# Designing a minibinder against a putative gamma-glutamylcyclotransferase

The target, from a Hydrogenedentes bacterium: MNHLVFAYGTLLISGVQEAVLGRAIPGRPDRLRGYRKTTLQDGTDSFPNLAPEADGRVDGRVIEVTQDELNRIDMYEGDLYARHRVTLESGTEAWVYYS

The 65-residue starting binder: GRIRRLELPPSDESMRALRRVVHRSPSPASLKLLRDFMRGKTVLEVTDEVSPENVEILKRAAAAQ

The predicted pose of the binder on its target:
């Protein structure tokens, strides 16, 4: 069983994908409505995050991953983010990570 | 070049430190550290290509555990 993940942050970087998943997955462009990109503070650094916003939109890419790969993304995102179910602008249902 | 060996336990704190290093510098060297860690290595080889600041991030995480 494969899963769809909407990437909008560091997981978009092919080198990160190769390190985390063992391969690069270009995916396809899509958009998440009802959110805007924000930042999450972790110590003195900030990371990409999302916040609800009625007229908001976030550009990103959908990647198709195996269950094992999804588990590795969970490990990479760690305890700062949670996985949420969303319907993208295309109608595609996908996982997305935000706090 | 010089290679440092750094023991980095398989913990959330270690992953946060590596994520921070990769975020600051998504270089081949930092990505290799992340890759090795994700594959289960607990002793990482840190080369001179990793900046002193990023080495300190990893060392602080290792020392805190």
């Amino acid at each position: 069983m494969n899963h769809l993940v909407f990437a909008y942050g560091t997981l978009l970087i092919s080198g990160v994908q190769e390190a985390v998943l063992g391969r690069a997955i270009p995916g396809r462009p899509d958009r998440l409505r009802g959110y805007r990109k924000t930042t999450l503070q972790d110590g003195t650094d900030s990371f990409p995050n999302l916040a609800p916003e009625a007229d908001g939109r976030v550009d990103g890419r959908v990647i198709e991953v195996t269950q094992d790969e999804l588990n590795r993304i969970d490990m990479y995102e760690g305890d700062l983010y949670a996985r949420h179910r969303v319907t993208l602008e295309s109608g595609t249902e996908a996982w997305v990570y935000y706090s | 070049g010089r290679i440092r060996r750094l023991e980095l336990p398989p913990s959330d704190e270690s992953m946060r430190a590596l994520r921070r290093v990769v975020h600051r510098s998504p270089s081949p060297a930092s990505l290799k550290l992340l890759r090795d860690f994700m594959r289960g290595k607990t002793v990482l080889e840190v080369t001179d290509e990793v900046s002193p600041e990023n080495v300190e991030i990893l060392k602080r995480a290792a020392a805190a555990q």

The target site has an acidic strand region (Asp42, Asp45, with Ser46 and Phe47 alongside), a stretch around Met75, Tyr76, Glu77 and Leu80, and a nonpolar patch from Ile13 to Val20. The binder's first helix faces the first two regions, and its second helix covers the patch and reaches Met75 and Tyr76.

All structures and outcomes here come from computer prediction, not from laboratory measurement. Each candidate is compared with the current lead, initially the starting binder, and every edit refers to a binder position.

## The two binder helices

What do R19G, R35A and K41R do together? Predicted binding is weaker. Binder Arg19 lies against target Tyr76 and Leu80 and hydrogen-bonds to the backbone of Tyr76 and Glu77. Glycine only grazes Tyr76, and the binder shifts, losing its Arg20 salt bridge to target Asp45. Ala35 still meets target Ala19, and position 41 makes no steady contact either way, so the missing Arg19 side chain is the likeliest cause.

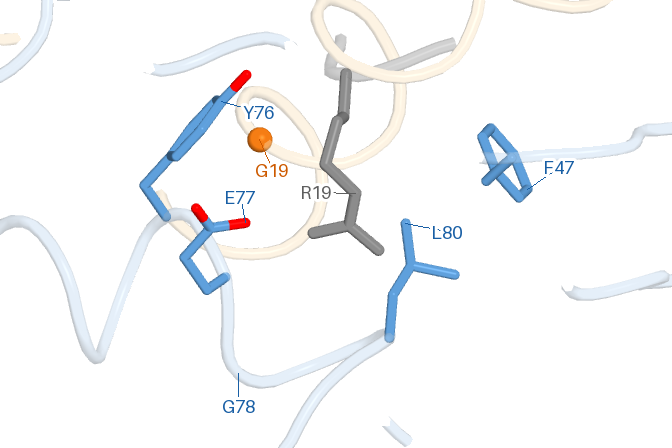
R19G beside target Tyr76, Glu77 and Leu80, with the old side chain gray, the new one orange and target residues blue. In every panel, a dashed line is a polar contact in that particular model; a bond that most other predictions lack is treated as absent in the text.

How does a candidate with M15H, R35Y and R39K fare? It is expected to be a weaker binder. Binder Met15 rests on target Tyr76, whereas the more polar histidine meets Met75, which binder Met38 no longer touches. Tyr35 keeps the contact with target Ala19, and Lys39 loses only a faint one with Arg72. Disturbed nonpolar packing may be responsible.

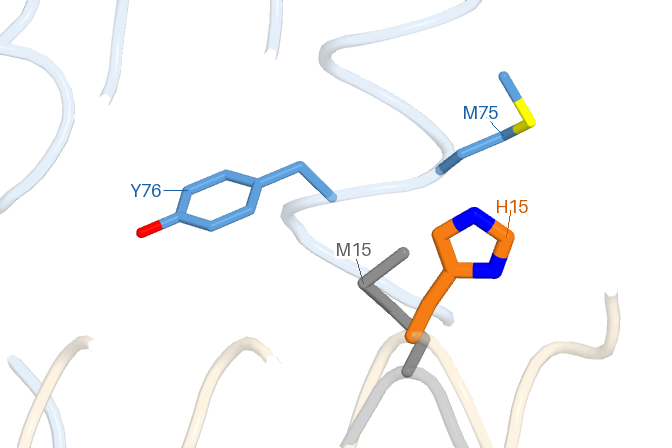
M15H with target Met75 and Tyr76.

What follows from R16Q and L34Y? Predicted binding is much weaker, and no reliable pose emerges. Binder Arg16 forms a salt bridge with target Asp42 that neutral glutamine cannot reproduce. Leu34 fits against target Ala19 and Tyr76, where tyrosine may be too bulky. Either edit could account for the loss.

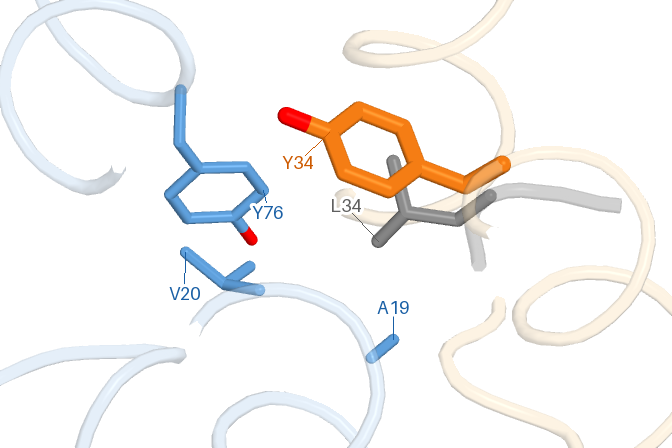
L34Y near target Ala19, Val20 and Tyr76.

Consider R20Y, R24H and R35L: what happens? They are predicted to destabilize the complex greatly, leaving the binder's placement uncertain. Both Arg20 and Arg24 of the binder pair with target Asp45, and neither replacement is reliably positive. Stripping that aspartate of both partners seems a better explanation than putting leucine opposite target Ala19.

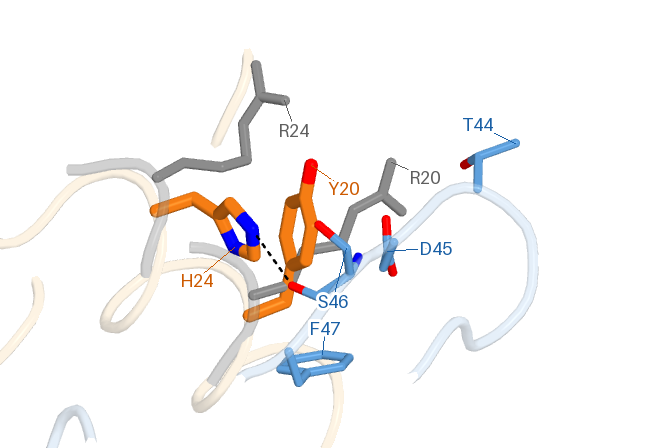
R20Y and R24H near target Asp45, Ser46 and Phe47.

Where do R19M, R20E and H23F lead? The set is predicted to be very harmful, and the model cannot place the binder with confidence. Methionine cannot make Arg19's side-chain hydrogen bonds, glutamate brings a negative charge to the position facing target Asp45, and phenylalanine cannot replace His23's hydrogen bond to the backbone of target Ser46. Their separate costs are unknown.

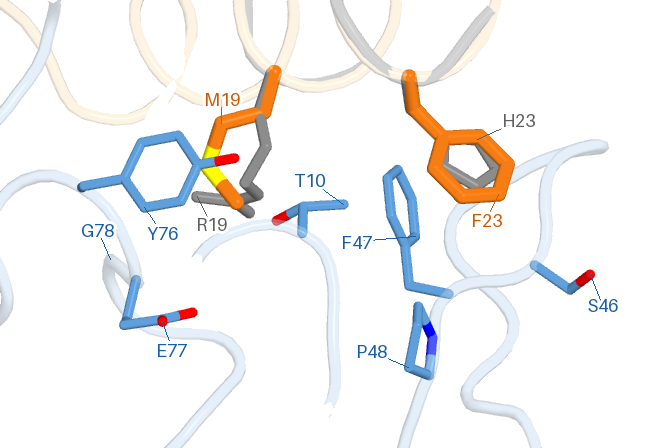
R19M and H23F, laid onto the earlier design's pose, near target Ser46, Phe47, Tyr76 and Glu77.

What if R19M comes with V22Y and R35K? This candidate is expected to be a far weaker binder, again without a dependable pose. Binder Val22 only brushes target Val16, but a tyrosine there might crowd the interface. Methionine at 19 is shared with the previous candidate, which suggests, without proving, that this position needs a tip able to donate hydrogen bonds.

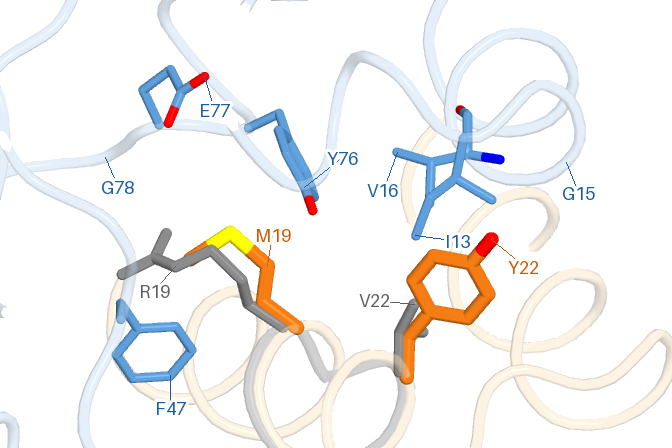
R19M and V22Y, laid onto the earlier design's pose, near target Val16, Tyr76 and Glu77.

## Around target Met75, Tyr76 and Glu77

What is the effect of M15F, R19K and R35K? Predicted binding is stronger, and this candidate becomes the current lead. In place of arginine's backbone hydrogen bonds, binder Lys19 forms a salt bridge with target Glu77 and lies against Phe47, Tyr76 and Tyr81. Phe15 meets target Met75 instead of Tyr76, while Lys35 stays on target Ala19. The new charge pair is a plausible source of the gain, though no edit is tested alone.

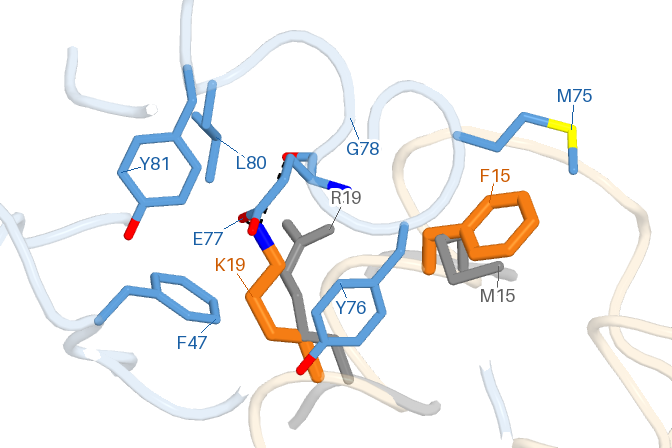
R19K and M15F with target Phe47, Met75, Tyr76, Glu77 and Tyr81.

From there, what do F15M and K35A bring? They are predicted to stabilize the complex, and both carry forward. The restored binder Met15 spans target Met75 and Tyr76, where phenylalanine reaches only Met75. Binder Phe37 and Met38 also settle on Met75, and Lys19 adds a hydrogen bond to the Tyr76 backbone. Flexible methionine may let its neighbors fit better, while alanine suffices to touch target Ala19.

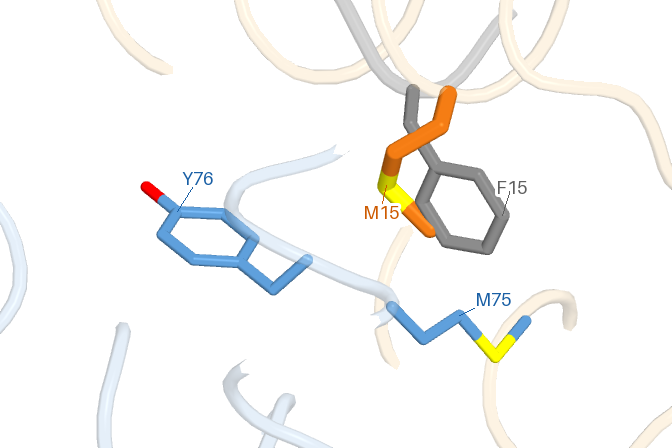
F15M with target Met75 and Tyr76.

How do D12P, K19G and A35R compare with this lead? Predicted binding is far weaker. Pro12 removes a negative charge near target Asp79, and Arg35 still meets target Ala19. Gly19, however, gives up the Glu77 salt bridge and the backbone hydrogen bonds. As with the earlier glycine, the binder shifts and its Arg20 separates from target Asp45, suggesting that residue 19 holds the first helix in position.

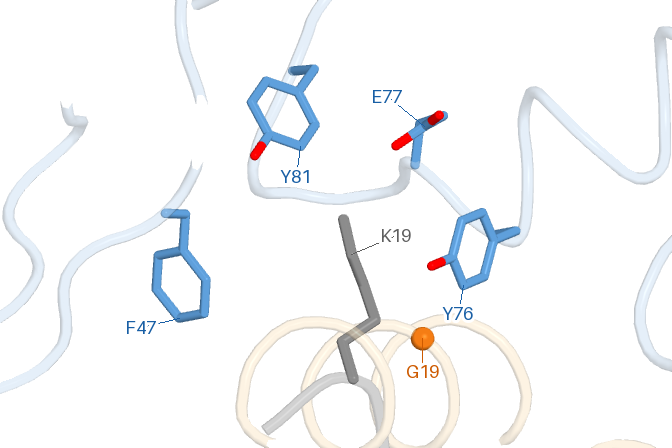
K19G near target Phe47, Tyr76, Glu77 and Tyr81.

## The nonpolar patch and the acidic strands

What about D12P with R20K and L31F? This candidate is expected to be a stronger binder and becomes the current lead. Pro12 removes the like-charge pairing with target Asp79. Lys20 keeps arginine's salt bridge to target Asp42 and still lies along Asp45 and Phe47, though it no longer bridges to Asp45. Phe31 adds target Ile13 to leucine's contacts with Gly15 and Val16. Less repulsion and broader nonpolar coverage may both contribute.

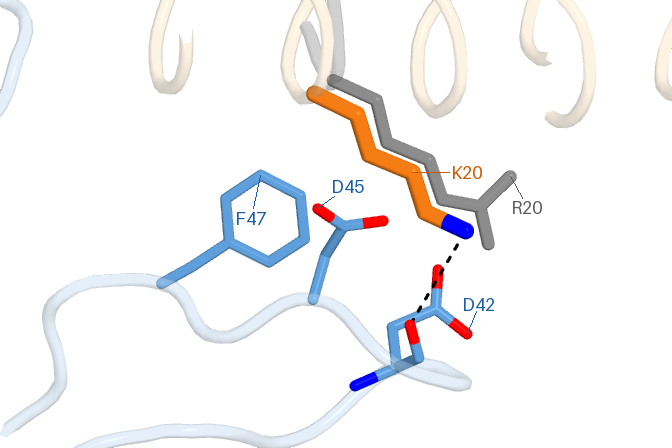
R20K with target Asp42, Asp45 and Phe47.

What do F31V and F37V do? They are predicted to be harmful. Binder Val31 reaches only target Gly15, losing Ile13 and Val16, and Val37 loses the contact with target Met75. Lys20 gains a salt bridge to target Asp45, but this apparently cannot make up for shrinking two nonpolar side chains.

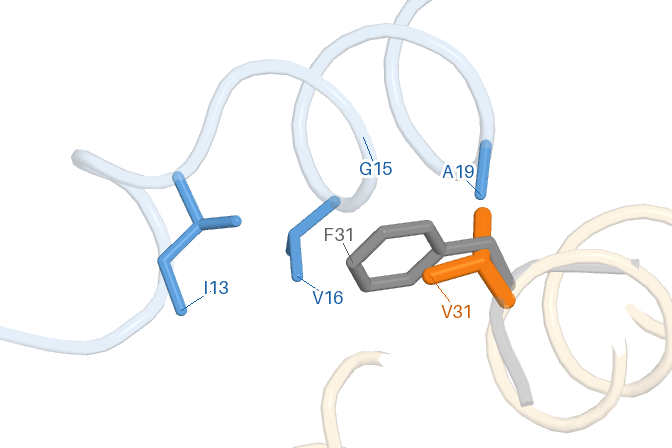
F31V near target Ile13, Gly15 and Val16.

How does the combination of R16F, K19Y and M38L turn out? Predicted binding is much weaker. Binder Phe16 still touches target Asp42 and Leu80, but arginine's salt bridges to Asp42 and Asp79 are gone. Tyr19 hydrogen-bonds to target Tyr81 while giving up the Glu77 salt bridge and the backbone bonds. Leu38 keeps target Val20 and Met75 but loses Arg72. Rings appear to be poor substitutes for positive charge on this acidic surface.

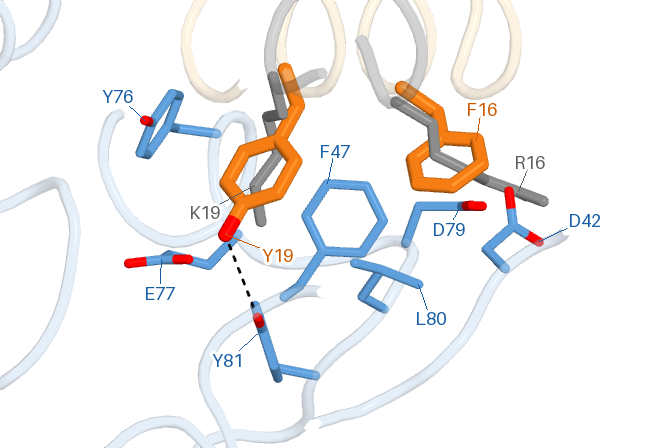
K19Y and R16F with target Asp42, Tyr76, Glu77, Asp79 and Tyr81.

What comes of R24W and F31L? The pair is predicted to destabilize the complex. Binder Trp24 offers target Asp45 a hydrogen bond in place of a salt bridge, and Leu31 keeps target Gly15 and Val16 but falls short of Ile13. Both losses may matter.

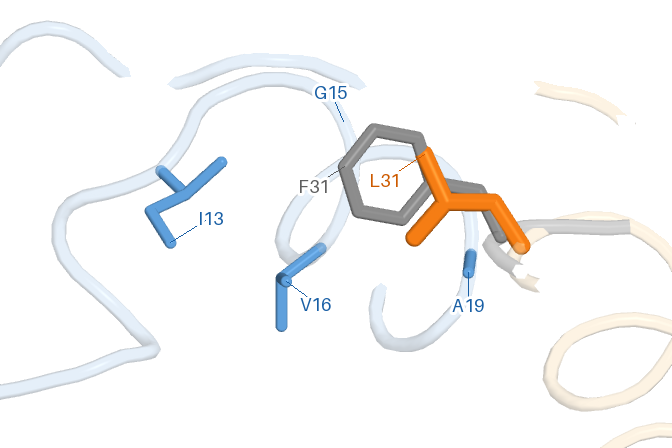
F31L near target Ile13, Gly15 and Val16.

And if F31L accompanies K20E and V22A? The result is expected to be a much weaker binder. Binder Glu20 loses the salt bridge to target Asp42 and sets its negative charge beside Asp45. Leu31 again misses target Ile13, while position 22 only skims target Val16 before and after. The previous candidate also has Leu31 and suffers less, so the charge reversal is the main suspect.

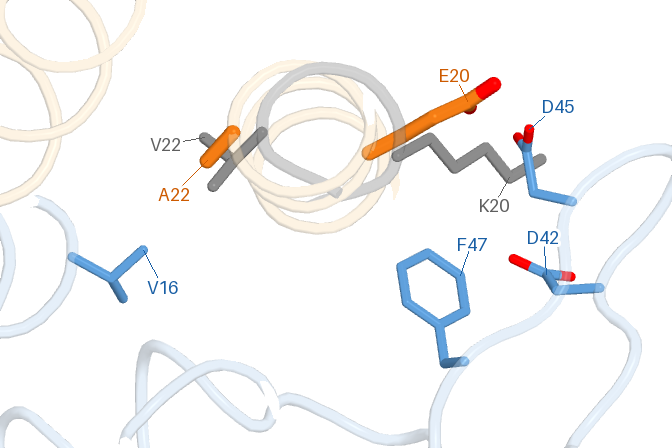
K20E and V22A with target Val16, Asp42, Asp45 and Phe47.

## The second helix at target Ala19 and the first at Phe47

What is the outcome of A35V and M38V? These edits are predicted to be very harmful. Binder Val35 touches target Ala19 just as alanine does. Met38 extends to target Val20, Arg72 and Met75, whereas valine loses all three and only grazes Ala19. Lost reach is the probable cause, and two beta-branched residues may also strain the helix.

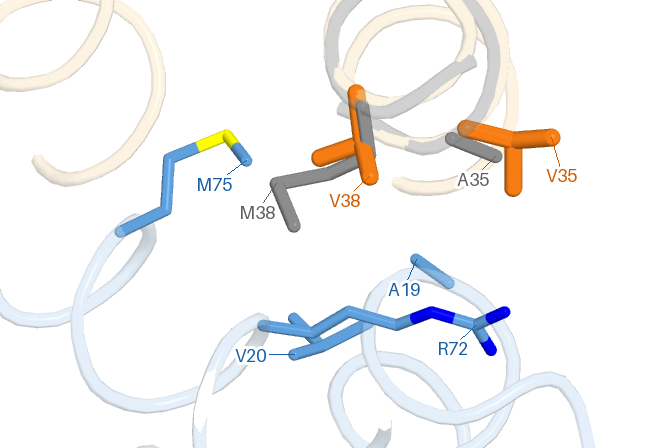
M38V and A35V near target Ala19, Val20, Arg72 and Met75.

How do K19R, K20R and V22A perform? Predicted binding is weaker, although both charges are preserved. Binder Arg19 keeps the backbone hydrogen bonds but lacks the salt bridge to target Glu77. Arg20 pairs with target Asp45 rather than Asp42 and hydrogen-bonds to Thr44. Ala22 loses a faint touch on target Val16, and binder His23 loses its bond to target Ser46. Lysine's compact tip may suit these sites better, but the effect of V22A cannot be separated out.

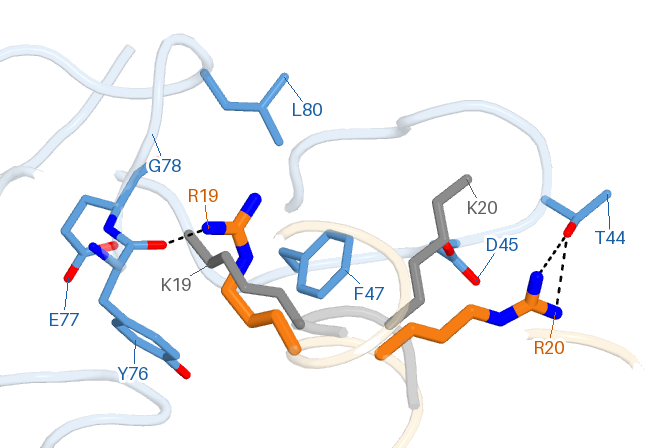
K19R and K20R with target Thr44, Asp45, Phe47, Tyr76 and Glu77.

What happens with R16L, K20Q and F31Y? This candidate is expected to be a weaker binder. Binder Leu16 rests on target Phe47 and Leu80, and Gln20 hydrogen-bonds to target Asp45, but their predecessors' salt bridges to Asp42 and Asp79 disappear. Tyr31 retains phenylalanine's contacts with target Ile13, Gly15 and Val16, so the lost charges are the more likely explanation.

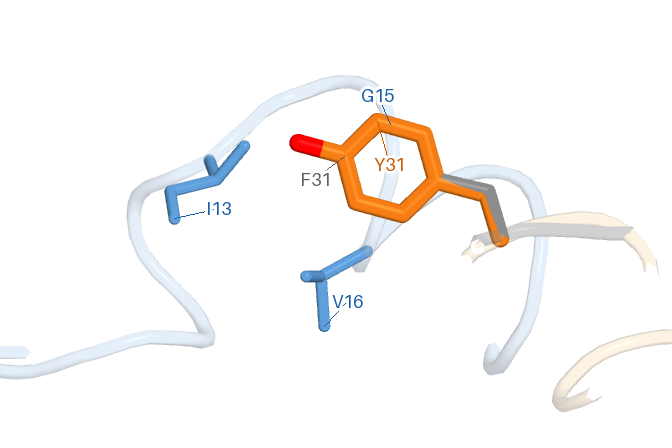
F31Y with target Ile13, Gly15 and Val16.

## The best design

The best design carries D12P, R19K, R20K, L31F and R35A. Its predicted binding is far stronger than that of the starting binder, and its interface is modelled with confidence.

Its sequence: GRIRRLELPPSPESMRALKKVVHRSPSPASFKLLADFMRGKTVLEVTDEVSPENVEILKRAAAAQ

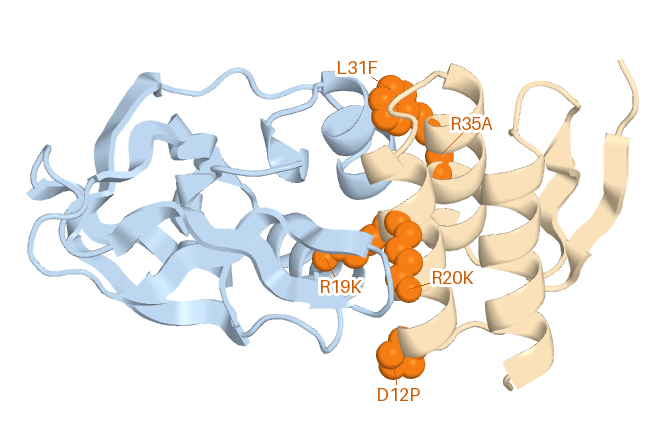
The whole final complex, with the target pale blue, the binder pale orange and the side chains that differ from the start as orange spheres.

## What this target wants from a binder

Because edits always come in groups, preferences at single positions are inferences. On the binder's first helix, the predictions favor positive charges: Arg16 for target Asp42 and Asp79, Lys19 for Glu77 and the adjoining backbone, Lys20 for Asp42, and Arg24 for Asp45. Binder His23 adds a hydrogen bond to the target's Ser46 backbone, and flexible Met15 covers target Met75 and Tyr76.

On the second helix, they favor nonpolar side chains with enough reach: Phe31 across target Ile13, Gly15 and Val16, Leu34 against Ala19 and Tyr76, Phe37 on Met75, and Met38 across Val20, Arg72 and Met75. Alanine is enough at binder position 35.

The predictions argue against glycine or methionine at binder position 19, a negative charge at 20, neutral replacements at 16, 20 or 24, and short side chains at 31, 37 or 38.